The target was a MarR-family DNA-binding transcriptional regulator from Streptosporangiaceae: MTDSPEPAAPPTCPSPGGTVTVPAETAIPDTLLYQLVRWAKAHRTKIADELAGLGLYIGQEQLLAQLWSKDGLSQSELVDRLCVEPPTVTKMLQRMERAGLVRRAADPANARISRVYLSDRGRELQAPVERLWADSERRLSAELDPATRSALLDVLTRINTST

The starting design was a 76-residue minibinder: VYELFKAAFQEAYENGDVELFRAVEDEFFDYVDAEDAELAALDDDDGGDAEALAELLHRLRSMYSYYAYDFIYFYQ

Modelled complex:
């Protein structure tokens, strides 16, 4: 028996034959991860266009949402809450401050801590952004029966809060 | 300008090239910040010029966000 590499490509993308349940490898397009990424990208594209109508770039609405929940968060708290790398948060904050959405100030008790505060414009954007999100949620919910929506939300919530 | 930025972002996106993405991003925001300032200065001027510039900025923001999502959340 030779130790040669196997041929790389079978002629078809086989699926299990008959009624056999197979714990076989799943083709990438048939995986949950692939479909979630596609779905999220399509919906993010639509929301990104709607946010652009408000003068926002994707990601900025999520940073603002953290501040709408609790103003005066530190940059490190925002990094943790957004699950985004620190240099990305730093760049995003620089752009948002330049656009007049937020301002940064040193913490009075510890000058090494940078805290982020909403501007008046950042506060005014809460209602229209929340309306866009609610509209998107309503459109998504119209494509899912209530039981499927509930189950999907429950699963995603567990995955996102798992440690 | 729009097509030039789109081509550059698309190249970075297709290659997963974070360094290129960051370089194009810096140039992009330098450009759009200048155009945002110009739009803000068109208070009593021709409303057609302000509308055209606002539409361009809308298209630029939407295009950036299309390519940037993966670099913000996945290509870290």
């Amino acid at each position: 028996m030779t130790d040669s590499p196997e041929p790389a490509a079978p002629p078809t993308c086989p699926s299990p034959g008959g009624t056999v349940t197979v714990p076989a490898e799943t083709a990438i397009p048939d995986t949950l991860l692939y479909q979630l990424v596609r779905w999220a990208k399509a919906h993010r594209t639509k929301i990104a266009d709607e946010l652009a109508g408000l003068g926002l770039y994707i990601g900025q609405e999520q940073l603002l949402a953290q501040l709408w929940s609790k103003d005066g968060l530190s940059q490190s708290e925002l990094v943790d809450r957004l699950c985004v790398e620190p240099p990305t948060v730093t760049k995003m904050l620089q752009r948002m401050e330049r656009a007049g959405l937020v301002r940064r100030a040193a913490d009075p008790a510890n000058a090494r801590i940078s805290r982020v505060y909403l501007s008046d414009r950042g506060r005014e954007l809460q209602a229209p952004v929340e309306r866009l999100w609610a509209d998107s949620e309503r459109r998504l919910s119209a494509e899912l029966d209530p039981a499927t929506r509930s189950a999907l939300l429950d699963v995603l919530t567990r995955i996102n809060t798992s440690t | 300008v729009y097509e030039l930025f789109k081509a550059a972002f698309q190249e970075a996106y297709e290659n997963g090239d974070v360094e290129l993405f960051r370089a194009v991003e810096d140039e992009f925001f330098d450009y759009v910040d200048a155009e945002d300032a110009e739009l803000a200065a068109l208070d009593d001027d021709d409303g057609g010029d302000a509308e055209a510039l606002a539409e361009l900025l809308h298209r630029l923001r939407s295009m950036y966000s299309y390519y940037a999502y993966d670099f913000i959340y996945f290509y870290q």

The binder's third helix lay along the target from Lys41 to Gln62, including a loop carrying Tyr57 and Ile58. Its second helix faced Tyr57 and a positively charged patch made of Lys91, Arg95 and Arg98, while its first helix reached Lys41. All structures and binding changes described here were computed, and none was measured.

## Round 1: S65N

With S65N, predicted binding came out stronger than for the starting design. In helix 3, Ser65 had hydrogen-bonded to the backbone of target Ile58. Asn65 bonded to the backbones of Ala48, Leu56 and Ile58, probably because its longer amide offered both a donor and an acceptor. Although binder Arg22 and Glu25 lost contacts, this became the working design.

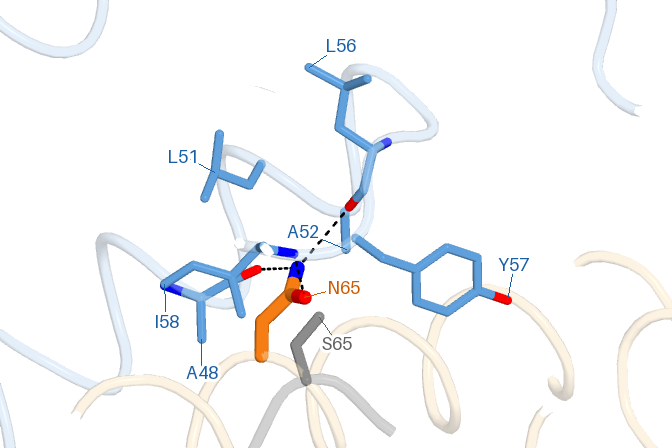
S65N beside target Ala48, Leu56 and Ile58, with the old side chain gray, the new one orange and target residues blue. These views use one predicted model apiece and draw its polar contacts as dashes; some don't hold up in repeat predictions, and the text doesn't count them.

## Round 2: I72L

I72L yielded a binder predicted to match the working design. Both isomers packed against target Ile58 from helix 3, and leucine also reached Val84, while neighboring binder Tyr73 lost some contacts. The exchange apparently evened out, and Ile72 stayed.

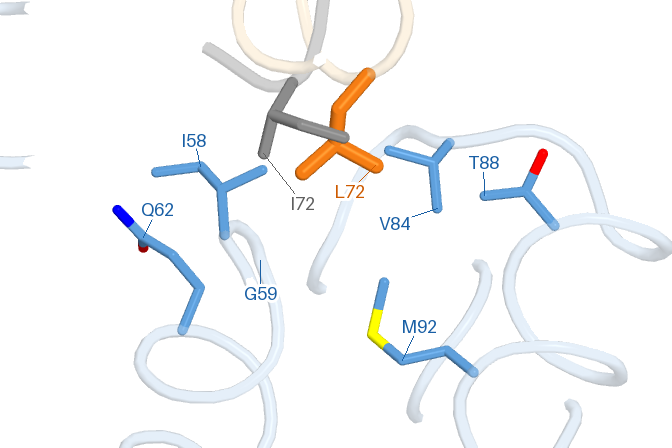
I72L near target Ile58 and Val84.

## Round 3: Y66W/D70L

Y66W/D70L rendered the binder far less potent in the prediction and was dropped. In helix 3, Tyr66 had rested against target Arg44 and Thr45, and Asp70 had formed a salt bridge with Arg44. The variant could not be placed reliably, so added bulk and lost charge remained only suspects.

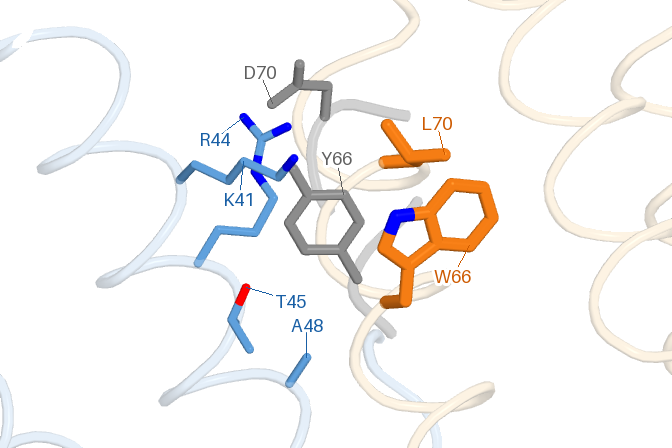
Y66W/D70L overlaid on the earlier pose, near target Arg44 and Thr45.

## Round 4: R22V/F28G

Compared with the working design, the binder carrying R22V/F28G showed a large loss of predicted affinity and was discarded. In helix 2, Arg22 had only grazed target Thr88, while Phe28 had packed against Tyr57. No dependable complex emerged. Glycine removed a ring and tends to destabilize helices, but valine may have contributed too.

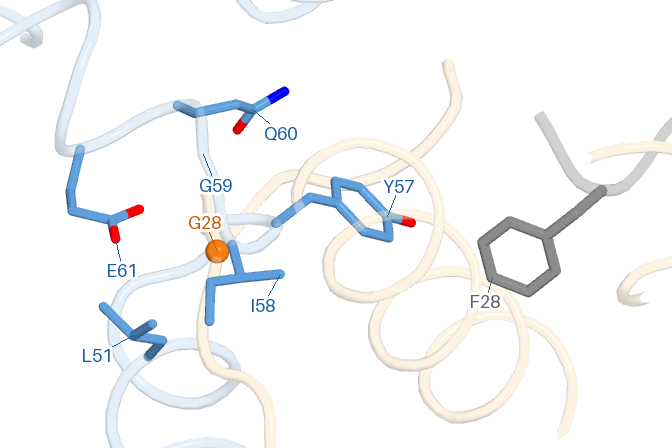
F28G overlaid on the earlier pose, near target Tyr57.

## Round 5: Y69F

With Y69F, modelled binding came out about equal to the working design's. Either ring at this helix 3 position lay against target Arg44 and Ile58, suggesting that the hydroxyl added little. Tyr69 was retained.

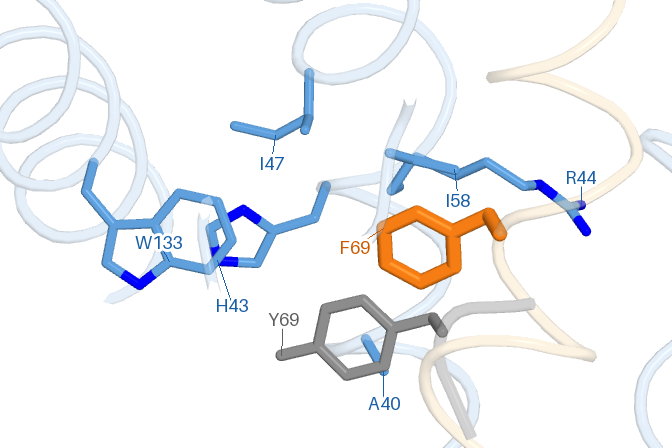
Y69F beside target Arg44 and Ile58.

## Round 6: H58L/Y73Q

H58L/Y73Q, both in helix 3, yielded a binder of roughly equivalent computed affinity and was not adopted. Leu58 still met target Ala52 but lacked histidine's hydrogen bond to Asp49. Tyr73 had bonded to target Glu61 and packed against Ile58, Gln62 and Trp133, whereas Gln73 merely brushed Gln62. The contacts did not explain why these losses were tolerated.

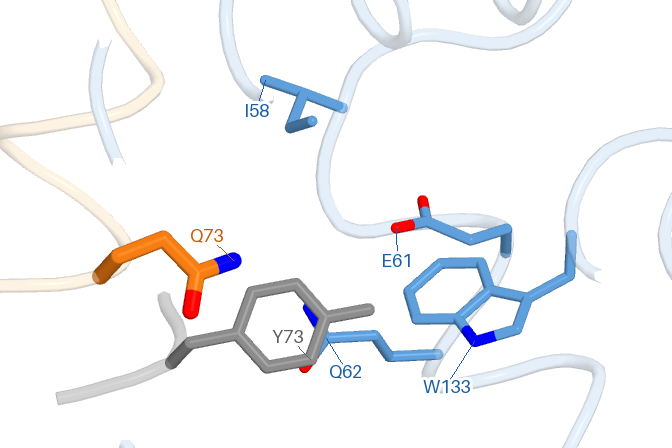
Y73Q among target Ile58, Glu61, Gln62 and Trp133.

## Round 7: D26W/N65W

D26W/N65W made the design a far weaker predicted binder and was rejected. Asp26 in helix 2 had paired with target Lys91, and Asn65 had held the backbone around the Tyr57 loop. Tryptophan plausibly suited neither the charged site nor the snug polar one, but the variant's placement was uncertain and the effects could not be separated.

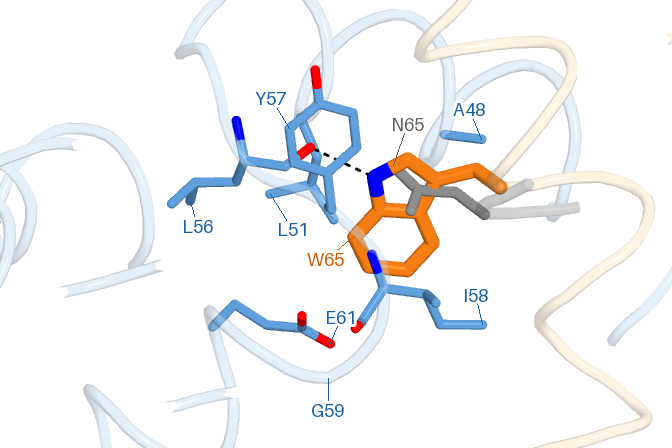
N65W near target Ala48, Leu56, Tyr57 and Ile58.

## Round 8: R61F

Relative to the working design, R61F brought a steep loss of predicted affinity. Arg61 in helix 3 had stretched along target Ala52, Gly55, Leu56 and Tyr57. A rigid ring may have been unable to follow that surface, though there was no trustworthy pose to check. Arg61 stayed.

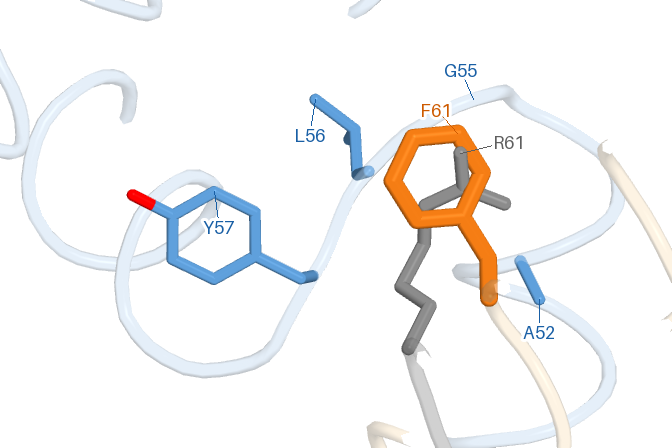
R61F beside target Ala52, Gly55, Leu56 and Tyr57.

## Round 9: D33E/D43G

With D33E/D43G, computed binding came out stronger, and both changes entered the working design. Glu33 in helix 2 kept aspartate's salt bridge to target Arg98, while binder Glu25 and Asp26 gained bridges to Arg95. Binder position 43, in a loop, made no stable target contact before or after. Either a longer acid or a more flexible loop might have helped helix 2 settle.

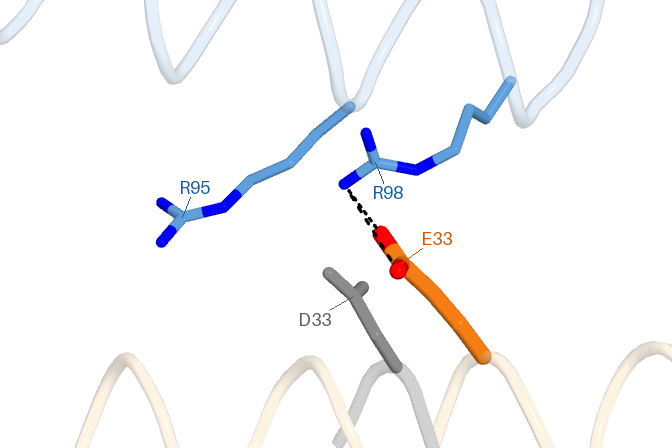
D33E beside target Arg95 and Arg98.

## Round 10: Y69L

Y69L yielded a binder modelled as on par with the working design. Leucine preserved the packing against target Ile58 but gave up Arg44, and binder Tyr13 and Tyr73 lost hydrogen bonds. A ring seemed dispensable here while Ile58 was covered. Tyr69 remained.

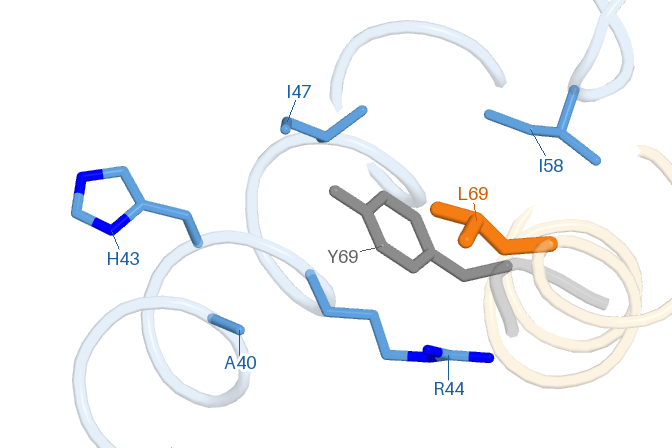
Y69L near target Arg44 and Ile58.

## Round 11: Y13E/E33F

Y13E/E33F rendered the binder far more potent by prediction, and both were carried forward. In helix 1, Glu13 replaced tyrosine's hydrogen bond and packing at target Arg44 with a salt bridge, and binder Tyr66 gained a hydrogen bond there. Phe33 traded the bridge to target Arg98 for packing against Arg95 and Arg98. Arginine can pair with an acid or lie against a ring, so either change could have helped.

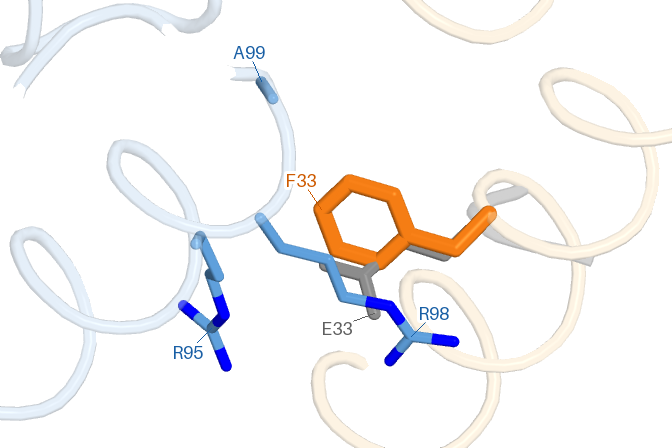
E33F beside target Arg95, Arg98 and Ala99.

## Round 12: D26N

Against the new working design, the D26N variant showed a large drop in computed affinity and was set aside. Asp26 had bridged target Lys91 and Arg95, whereas Asn26 only hydrogen-bonded to Arg95. Since the side chains are nearly the same size, charge was the likely difference.

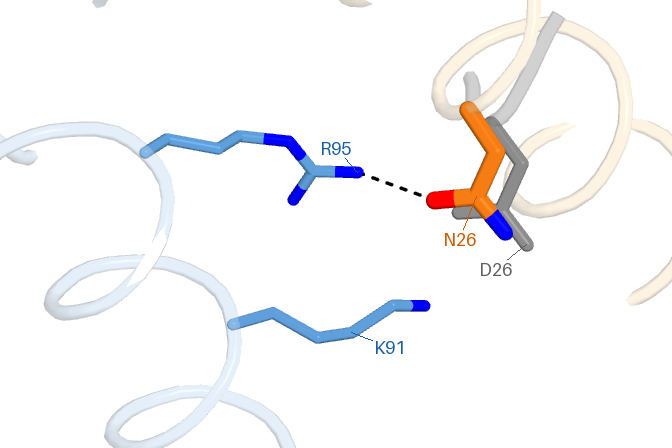
D26N with target Lys91 and Arg95.

## Round 13: F33D

With F33D, predicted binding came out far weaker, so Phe33 stayed. Aspartate replaced the ring's packing with salt bridges to target Arg95 and Arg98, but binder Glu25 and Asp26 lost their bridges to Arg95. Another acid may have competed for an arginine that was already served, where the ring had complemented its neighbors.

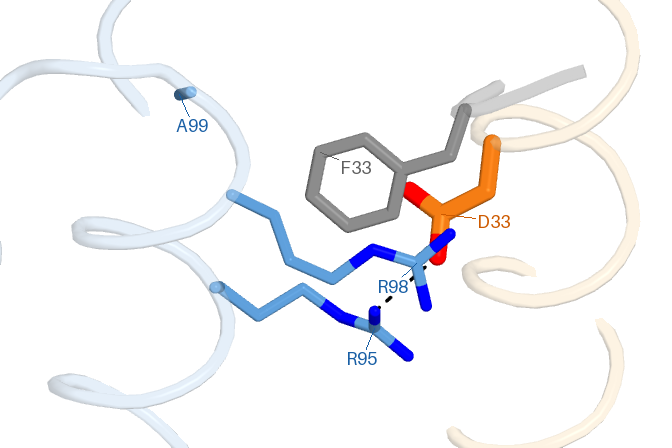
F33D beside target Arg95 and Arg98.

## Round 14: E13T/R22I

E13T/R22I yielded a much looser binder in the model and was not kept. Thr13 had no lasting contact to replace the salt bridge to target Arg44. Ile22 lost arginine's hydrogen bond to target Thr88 and scarcely reached Lys91. Either missing polar contact could have mattered.

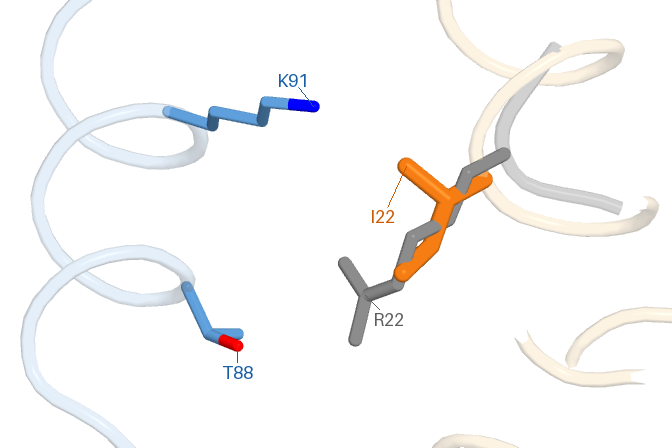
R22I near target Thr88 and Lys91.

## Round 15: F29A/F33M

F29A/F33M left the binder with far lower predicted potency, and both helix 2 rings were retained. Each phenylalanine had spanned neighboring target residues. Ala29 kept Arg95 but lost Tyr57, and Met33 kept Arg98 but lost Arg95. Thinner packing was the probable cause, with each change's share unknown.

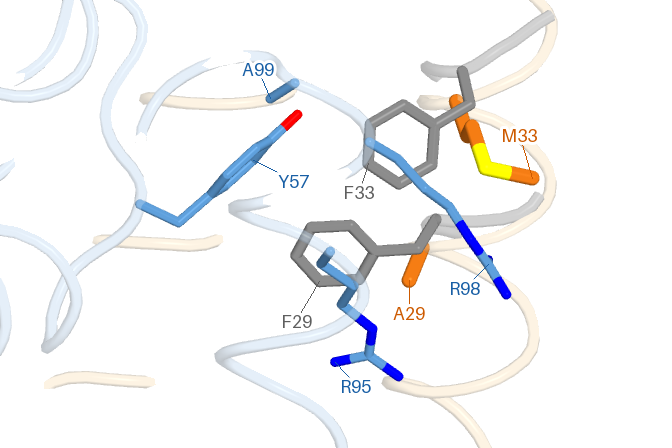
F29A/F33M near target Tyr57, Arg95 and Arg98.

## Round 16: E25I/F33L

Compared with the working design, E25I/F33L showed a large loss of modelled affinity and was dropped. Glu25 in helix 2 had packed against target Arg95 and paired with its charge, while Phe33 had covered Arg95 and Arg98. Losing the acid, the ring or both may have been responsible, but the new contacts could not be established.

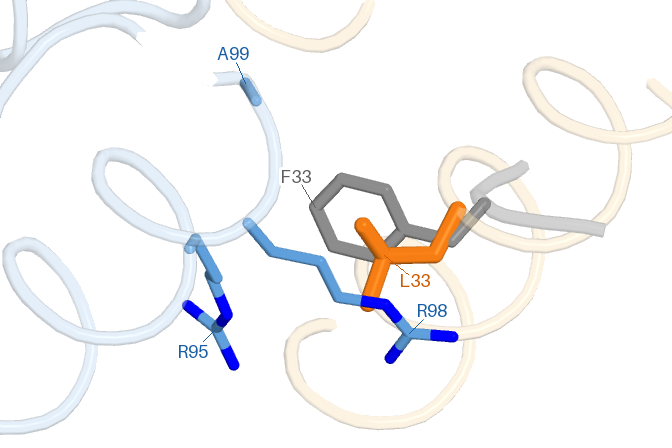
F33L overlaid on the earlier pose, near target Arg95 and Arg98.

## Round 17: R22Y

With R22Y, computed binding came out much weaker, and Arg22 stayed. Arginine had hydrogen-bonded to target Thr88, and the variant found no convincing position on the target. Tyrosine may have fitted poorly, since that bond alone hardly explained the loss: it had also disappeared during the gain in round 1.

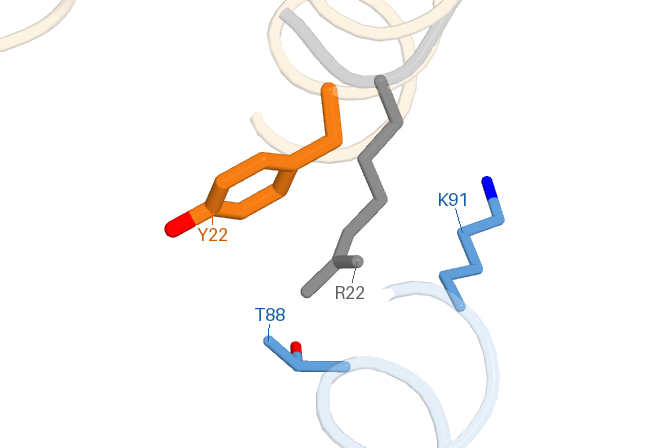
R22Y overlaid on the earlier pose, near target Thr88 and Lys91.

## Round 18: R61I

R61I yielded a binder predicted to be far looser and was rejected. Ile61 still touched target Ala52 and Tyr57 but no longer Gly55 or Leu56, and contacts gained elsewhere did not compensate. Together with R61F, this suggested that the loop favored arginine's long, flexible, polar side chain over hydrophobic bulk.

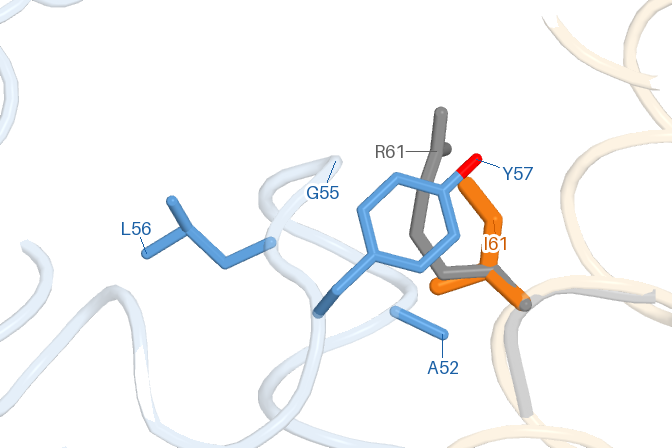
R61I beside target Ala52, Gly55, Leu56 and Tyr57.

## The final design and what the predictions favored

The best design came from round 11, carried Y13E/D33F/D43G/S65N, and was predicted to bind far better than the start: VYELFKAAFQEAEENGDVELFRAVEDEFFDYVFAEDAELAALGDDDGGDAEALAELLHRLRSMYNYYAYDFIYFYQ

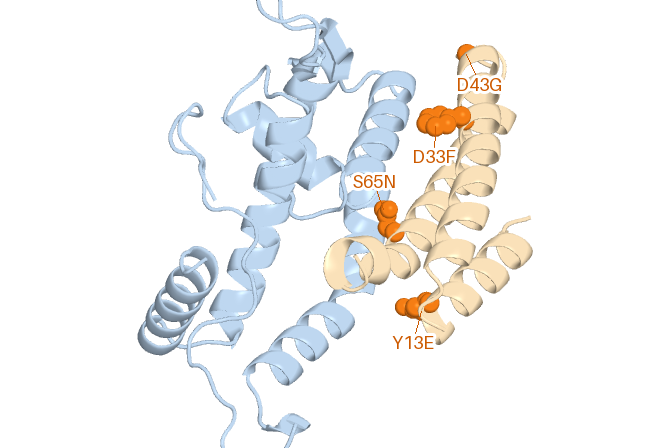
The final complex, with the target pale blue, the binder pale orange and side chains that differ from the start as orange spheres.

Around the target's Tyr57 loop, the predictions favored a compact amide at binder position 65 to hydrogen-bond with the backbone, and arginine at 61. The binder's Phe28 and Phe29 rings also covered Tyr57, though each was changed only as part of a pair. Near target Ile58, binder positions 69 and 72 accepted other hydrophobic side chains, and H58L/Y73Q was tolerated too.

At the target's basic patch, the favored arrangement mixed charge with packing: acids at binder positions 25 and 26, phenylalanine at 33, and Arg22 nearby. Single changes supported Arg22, Asp26 and Phe33. Around target Arg44, binder Glu13, Tyr66 and Asp70 looked useful, on the evidence of paired changes only.

The predictions argued against neutralizing binder Asp26, putting hydrophobic residues in place of Arg22 or Arg61, and, less certainly, adding tryptophan at 65 or 66. They also disfavored exchanging Phe33 for aspartate, even though that acid made salt bridges of its own.